# Designing a minibinder against a GGDEF domain-containing protein

The starting design is an 87-residue minibinder with no well-defined position on its target, a GGDEF domain-containing protein. All structures and binding changes described here are computed, and none has been checked by experiment.

Target sequence: MRPNLLKALRGMSEAELYAALYQDPLTGVLNRRAFDEVQSDAIALVDLDSLKWVNDTHGHRAGDQAIQELAVRLVLAFGPDAVFRIAGDEFVVVNGNREELADRLEKVRAAFPGFSFGTGATLCEADRDLRHDKAEREKSGDRAARGERPKWVP

Starting design: MKETIVGDKRIMMSDAGWSLAIEDLETGKIVGIFDIPYEEYDEFKEELKKEFPELAKKVDAGKEYWDRRLSKFSKEELEERLEEVLG

Computed backbone of the complex, before any changes:
């Protein structure tokens, strides 16, 4: 072990060590490493709509704030042990069964409509369902096409 | 999750034990997020008592969540795992 690394780690609290390992620094939710250690057959992938447009138009701080708002909404709905940020605009939610995931995510989206989601027993199935949701919401107009102002942004 | 209503705002404490969120009840938007480090939680609770005593009573669930989460590991286990990741 490097002496400087060991000294730095010894100076950290348990909470700081845990957060460095398992928490996303922008949102405080669990990170990809934490998700890789979880077993679940009821998975939702959640993707923030139009993050590129928000970043390009209002700057990265506005994009970060949109990510933080989605994270808070998901934690309020599912609890902190159930929500993971795995990429810049992507979250995973785990729960007891797939129908509860979808029903609860629809309720979240009624109050905060700026995301798409898909559910499945695996990430692969959830990703396929997410792509379907995105396509259907673009057809209905609930999700903005690339480069267009999203409805959830005033 | 713990919450209270003050005027046209809903003030919410995350069960993760480090976030206070403020929702505008008219728009449904989150208008403020304030992180609370685990080590400062008792101090934050004491500061909160000065202005929002009923919200302060609701803060303890977040600390209990942190205590439970951290009880799964020794500090040495966390150090070892983090060293391997940074490696």
């Amino acid at each position: 072990m490097r002496p400087n690394l060991l000294k730095a780690l010894r100076g950290m609290s348990e909470a700081e060590l845990y957060a460095a390992l398992y928490q996303d620094p922008l949102t405080g939710v669990l990170n990809r490493r934490a998700f890789d250690e979880v077993q679940s057959d009821a998975i939702a992938l959640v993707d923030l709509d139009s993050l590129k447009w928000v970043n390009d138009t209002h700057g990265h701080r506005a994009g970060d704030q949109a990510i933080q708002e989605l994270a808070v909404r998901l934690v309020l709905a599912f609890g902190p042990d159930a929500v993971f940020r795995i990429a810049g605009d992507e979250f995973v939610v785990v729960n007891g069964n797939r129908e509860e995931l979808a029903d609860r995510l629809e309720k979240v989206r009624a109050a905060f409509p700026g995301f798409s989601f898909g559910t499945g027993a695996t990430l692969c199935e959830a990703d396929r369902d997410l792509r379907h949701d995105k396509a259907e919401r673009e057809k209905s107009g609930d999700r903005a096409a690339r480069g267009e102002r999203p409805k959830w942004v005033p | 999750m713990k919450e209270t209503i003050v005027g046209d705002k809903r003030i919410m404490m995350s069960d993760a034990g480090w976030s206070l969120a403020i929702e505008d009840l008219e728009t449904g938007k989150i208008v403020g997020i304030f992180d609370i480090p685990y080590e400062e939680y008792d101090e934050f609770k004491e500061e909160l008592k000065k202005e929002f005593p009923e919200l302060a009573k609701k803060v303890d669930a977040g600390k209990e969540y942190w205590d439970r989460r951290l009880s799964k590991f020794s500090k040495e286990e966390l150090e070892e795992r983090l060293e391997e990741v940074l490696g």

Each variant is compared with the parent sequence, meaning the best design so far. Residues belong to the binder unless identified as the target's.

## Variant 1

Is Asp35→Asn + Glu79→Ile predicted to make a better, worse or equivalent binder? A better one. The design now settles into place, with Ile79 in helix 3 lying against target Leu9, Arg10 and Leu17, and loop residue Asn35 grazing target Thr27 and Gly28. Isoleucine plausibly suits those leucines better than charged glutamate does, though neither mutation is tested alone. Both carry forward.

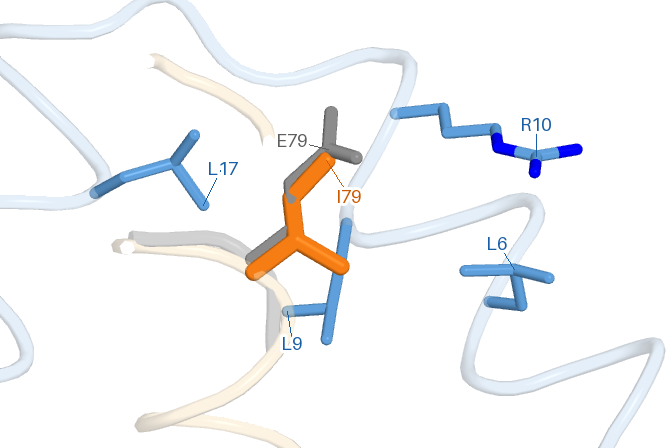
Glu79→Ile near target Leu9, Arg10 and Leu17, with the old side chain gray, the new one orange and target residues blue. Here and below, any dashes link polar atoms that lie close in one sampled model; the text goes by what most predictions agree on, which may be fewer bonds.

## Variant 2

Should we expect Trp18→Arg + Tyr65→Glu to keep, gain or lose binding? It is likely to lose binding. In the parent sequence both rings rest on target Pro80, and Trp18 also meets target Gly28. Charged replacements probably suit this surface poorly, and no reliable placement emerges.

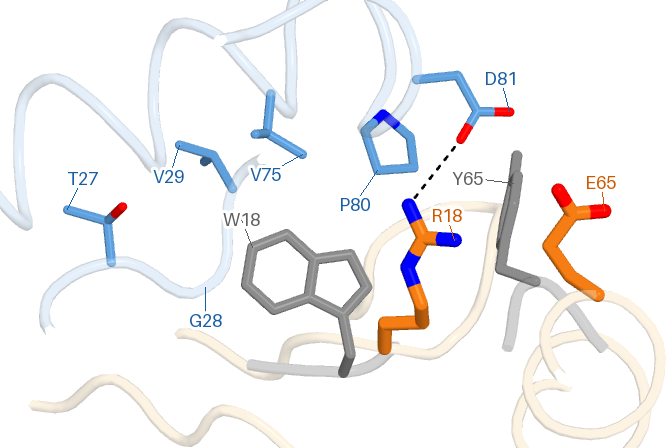
Trp18→Arg + Tyr65→Glu near target Gly28, Val75 and Pro80.

## Variant 3

Would Val31→Ala + Ile33→Arg + Tyr65→Glu help or hurt the predicted interaction? It would hurt. Val31 has no lasting contact, but Ile33 lies against target Gln68 and Tyr65 against target Pro80. Putting charges at both contact sites may explain why the docking becomes uncertain.

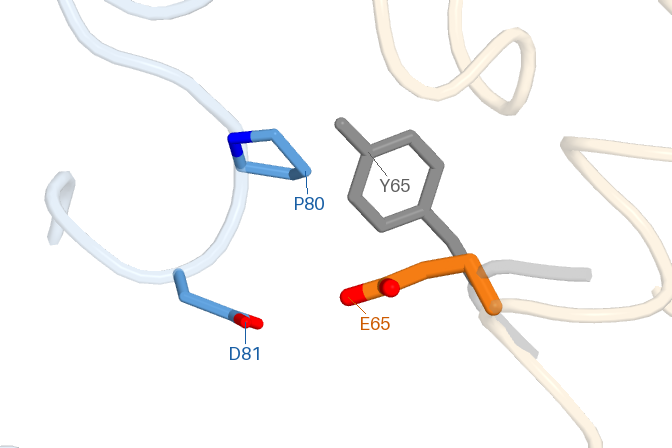
Tyr65→Glu beside target Pro80 and Asp81.

## Variant 4

How is predicted binding affected by Ile30→His + Leu70→Asp + Leu82→Phe? Very negatively. Beforehand, Ile30 meets target Glu69, Leu70 covers target Ala15 and Tyr18, and Leu82 nestles among target Leu9, Leu17, Ala20 and Leu21. The variant has no clear placement, perhaps because aspartate is costly to bury and phenylalanine crowds a leucine-sized space.

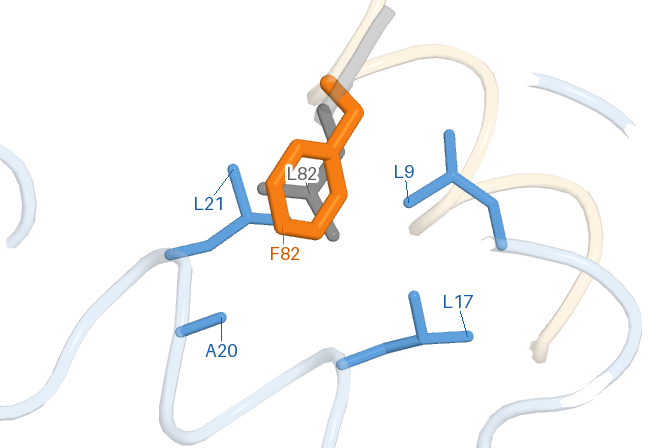
Leu82→Phe among target Leu9, Leu17, Ala20 and Leu21.

## Variant 5

Where does Ile30→Val + Ile33→Thr + Ile79→Trp land relative to the parent sequence? Below it, by prediction. Ile30 and Ile33 normally meet target Glu69 and Gln68, while Ile79 fits against target Leu9, Arg10 and Leu17. Trimming the first two and enlarging the third may spoil the fit, leaving the binder's position unresolved.

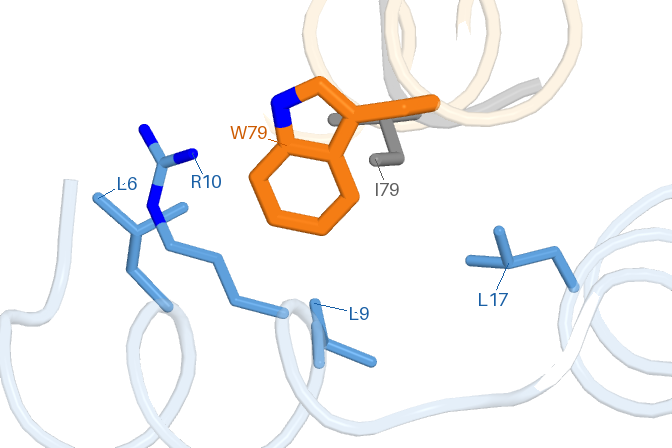
Ile79→Trp near target Leu6, Leu9, Arg10 and Leu17.

## Variant 6

Is Pro53→Glu + Tyr65→Ser + Ser74→Gly modelled to bind more tightly or more loosely? Far more loosely, with no dependable docking. Of the original residues, only Tyr65 has a steady contact, with target Pro80, and serine offers much less surface for it. The other mutations could alter backbone flexibility.

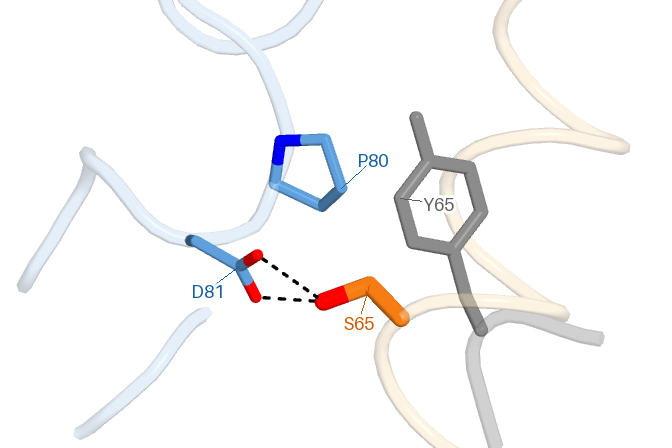
Tyr65→Ser beside target Pro80 and Asp81.

## Variant 7

Does Tyr65→Phe + Glu83→Trp give a better, worse or equivalent predicted binder? An equivalent one. Phe65 keeps target Pro80 and adds target Asp81. Glu83 only skims target Leu6 and Leu9, whereas Trp83 rests on both and reaches target Met1. However, Arg68 loses its salt bridge to target Asp81, possibly cancelling the gains. The parent sequence stays.

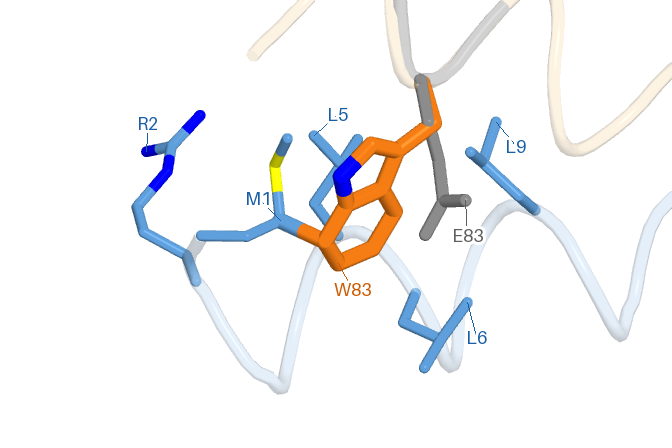
Glu83→Trp near target Met1, Leu6 and Leu9.

## Variant 8

Is Lys29→Phe + Asn35→Tyr + Arg81→Phe expected to keep, gain or lose binding? A loss is likely, and the placement becomes doubtful. Lys29 and Asn35 make only glancing contacts, but Arg81 lies on target Leu21, hydrogen-bonds to target Tyr22 and pairs with target Glu37. Phenylalanine can make neither polar interaction, which may contribute.

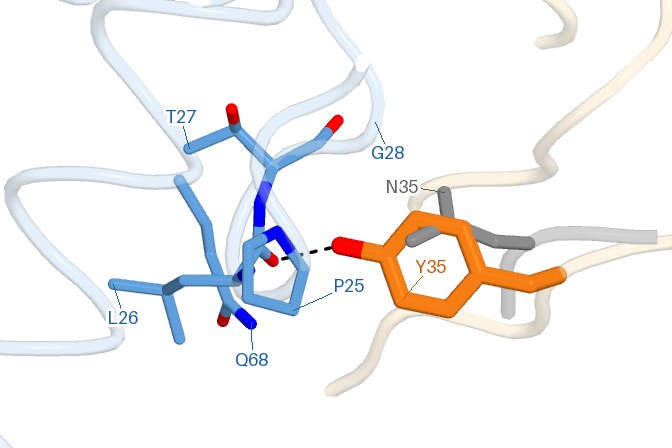
Asn35→Tyr near target Thr27, Gly28 and Gln68.

## Variant 9

Would Trp18→Tyr + Ile79→Trp + Leu86→Phe help or hurt modelled binding? It would hurt. Originally Trp18 meets target Gly28 and Pro80, Ile79 meets target Leu9, Arg10 and Leu17, and Leu86 meets target Leu5. The replacements remain largely hydrophobic yet yield no convincing arrangement, suggesting that shape matters too.

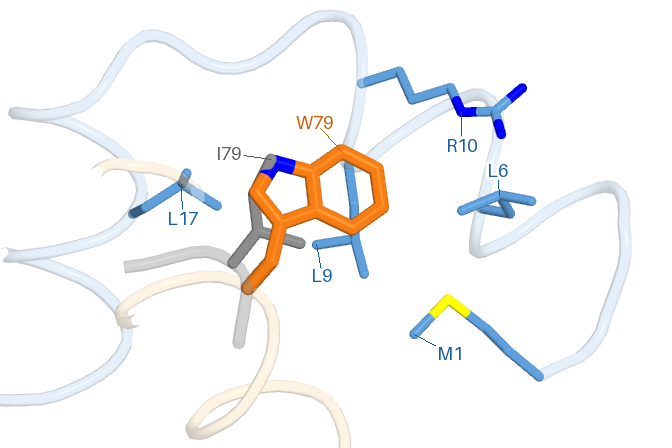
Ile79→Trp near target Met1, Leu9, Arg10 and Leu17.

## Variant 10

How does Glu39→Leu + Phe73→Asp affect computed binding? Very negatively, leaving no settled position. Glu39 hydrogen-bonds to target Ser13, which a leucine side chain cannot do. Phe73 leans on target Tyr18 and Tyr22, an aromatic surface that probably offers little to a small, charged aspartate.

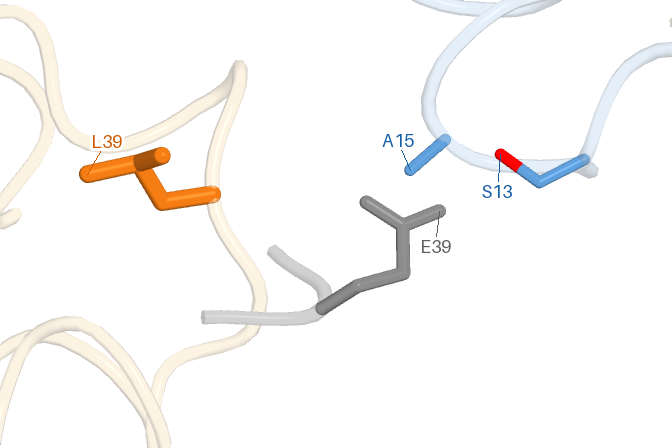
Glu39→Leu near target Ser13 and Ala15, with the variant overlaid on the earlier design's pose.

## Variant 11

Where do predictions put Asp24→Asn + Lys58→Tyr + Tyr65→Leu relative to the parent sequence? Far above it. Leu65 replaces tyrosine against target Pro80, while positions 24 and 58 have no steady contact before or after. The binder shifts, so Glu3 forms a salt bridge with target Arg73 and Ile30 reaches target Val72, although Arg10 now approaches the like-charged target Arg73. This repositioning may explain the gain, but no single mutation can be credited. All three carry forward.

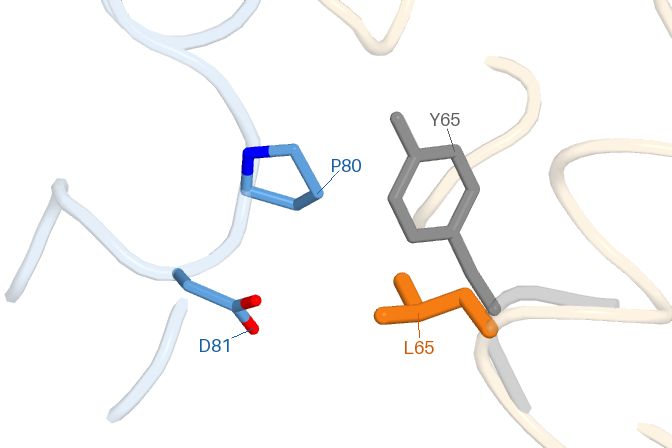
Tyr65→Leu beside target Pro80 and Asp81.

## Variant 12

Should Ile5→Val + Tyr41→Leu bind more tightly or more loosely than the parent sequence? More tightly, by prediction. Neither position, in strand 1 and helix 1 respectively, steadily touches the target before or after, so contacts do not explain the result. Both mutations are kept.

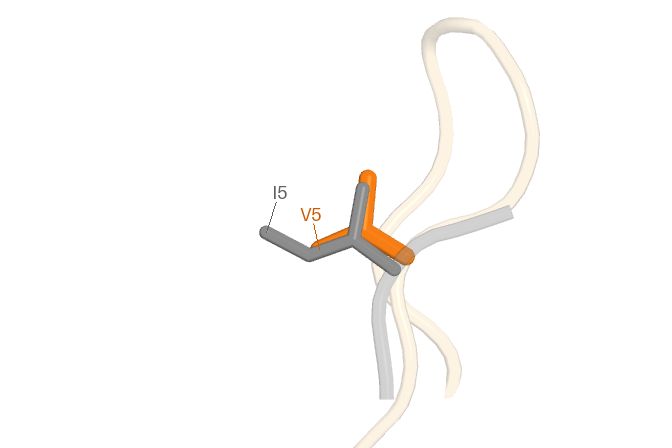
Ile5→Val, with no target residue near enough to draw.

## Variant 13

Is Trp66→Gln + Leu86→Asp computed to be better, worse or equivalent? Far worse. Trp66 in helix 2 spans target Ala15, Tyr18 and Gln23, whereas Gln66 only hydrogen-bonds to the last. Asp86 still meets target Leu5, but sets a charge against hydrocarbon. Both probably weaken hydrophobic burial, and Glu3 also loses its bridge to target Arg73.

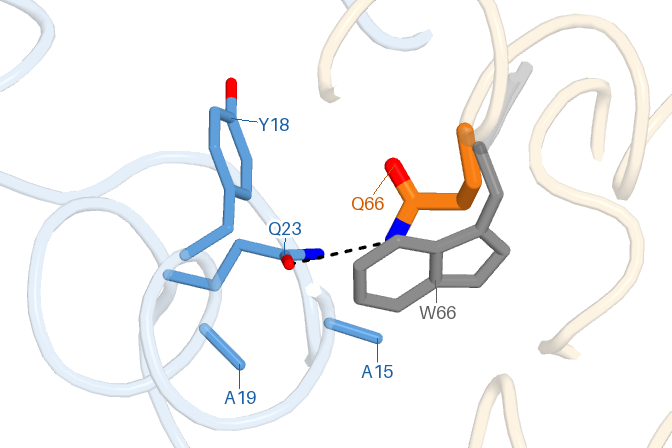
Trp66→Gln near target Ala15, Tyr18 and Gln23.

## Variant 14

Do we expect Ser14→Ala + Phe34→Glu + Lys50→Glu to keep, gain or lose binding? It is likely to lose a great deal. Phe34 covers target Gly28, Val29, Val72 and Val75, while Glu34 finds no lasting partner. Position 14 loosens its contact with target Leu76, and position 50 remains uninvolved. Uncovering the valine patch is a plausible cause, though it is not tested alone.

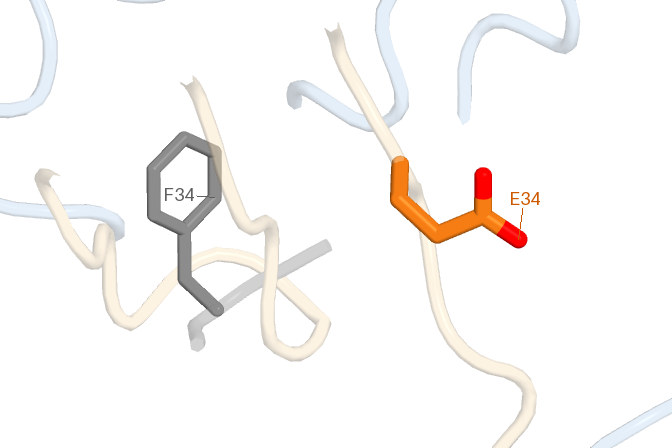
Phe34→Glu, with the old binder overlaid on the new pose and no target residue near enough to draw.

## Variant 15

Would Trp18→Met + Phe73→Asn help or hurt predicted binding? It would hurt badly. Trp18 spreads over target Val75, Leu76, Gly79 and Pro80, while Met18 merely brushes target Gln23. Asn73 gives up phenylalanine's contacts with target Tyr18 and Tyr22. New contacts elsewhere, including a bridge from Glu23 to target Arg73, apparently cannot replace these loop aromatics.

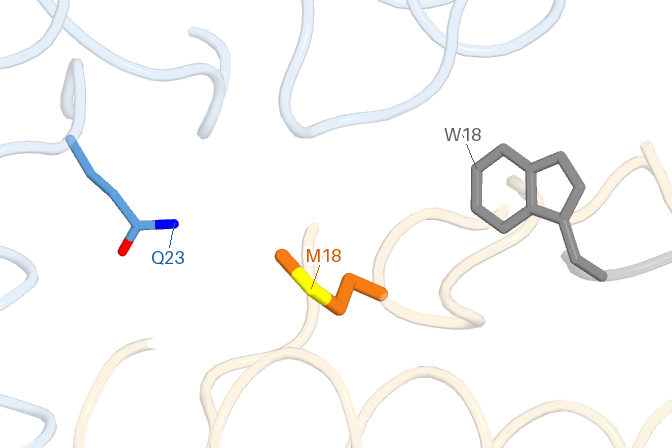
Trp18→Met near target Gln23, with the old binder overlaid on the new pose.

## Variant 16

How is modelled binding affected by Phe73→Met + Ile79→Ser? Negatively. Met73 loses target Tyr18 and only grazes target Tyr22. Ser79 loses target Leu9 and Arg10 and scarcely reaches target Leu17. A flexible chain and a small polar group seem to fill these sites less well.

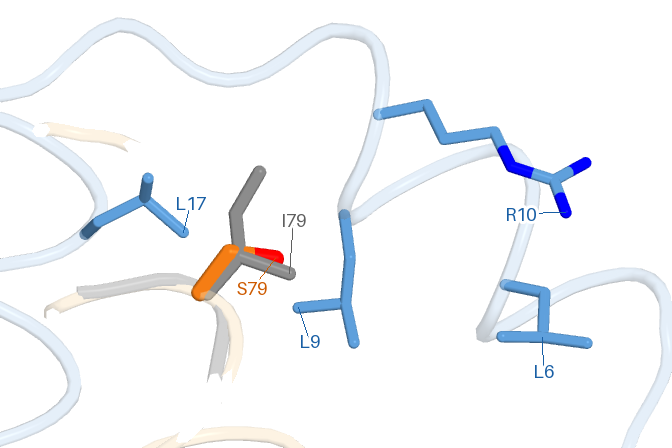
Ile79→Ser near target Leu9, Arg10 and Leu17.

## Variant 17

Where is Gly28→Arg + Phe34→Trp predicted to land relative to the parent sequence? On par. Position 28 brushes target Gln65 either way. Trp34 keeps most of phenylalanine's contacts, trades target Val29 for target Leu76 and Pro80, and hydrogen-bonds to the backbone of target Thr27. Meanwhile, the binder's own Thr27 loses its backbone hydrogen bond with target Gln65. The larger ring appears tolerated, but neither mutation is kept.

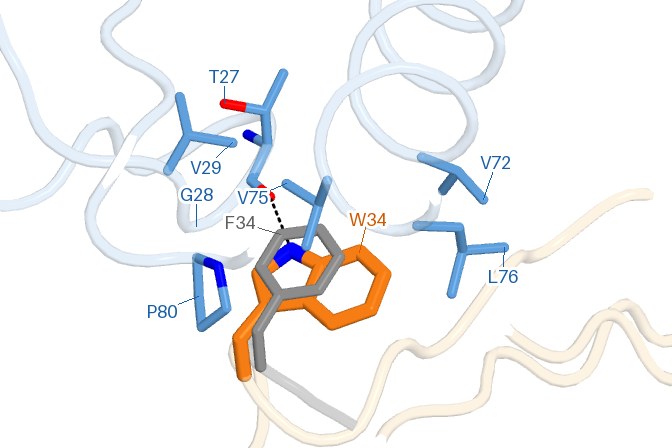
Phe34→Trp near target Thr27, Val72, Val75, Leu76 and Pro80.

## The final design and what the target wants

Variant 12 is the best design, predicted to bind far better than the start. It carries Ile5→Val + Asp24→Asn + Asp35→Asn + Tyr41→Leu + Lys58→Tyr + Tyr65→Leu + Glu79→Ile.

Final sequence: MKETVVGDKRIMMSDAGWSLAIENLETGKIVGIFNIPYEELDEFKEELKKEFPELAKYVDAGKELWDRRLSKFSKEELIERLEEVLG

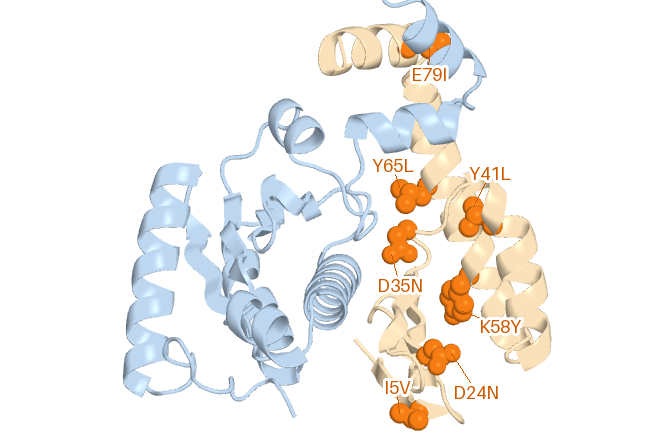
The final complex, with the target pale blue, the binder pale orange and side chains that differ from the start as orange spheres.

Because every variant combines mutations, preferences at single positions are inferences. The predictions favor aliphatic side chains at 79, 82 and 86 against the target's leucine-rich helices. They favor Trp66, Leu70 and Phe73 around target Tyr18, and aromatic rings at 18 and 34 over the target's Val72, Val75 and Leu76. Position 65 is best kept hydrophobic against target Pro80, with leucine in the best design.

Charge appears useful where it finds a partner: Glu3 with target Arg73, Arg68 and Arg69 with target Asp81, and Arg81 with target Glu37. The predictions disfavor charged or small polar residues at the hydrophobic contact sites, and bulky rings at 79, 82 and 86, where isoleucine and leucine already seem to fit.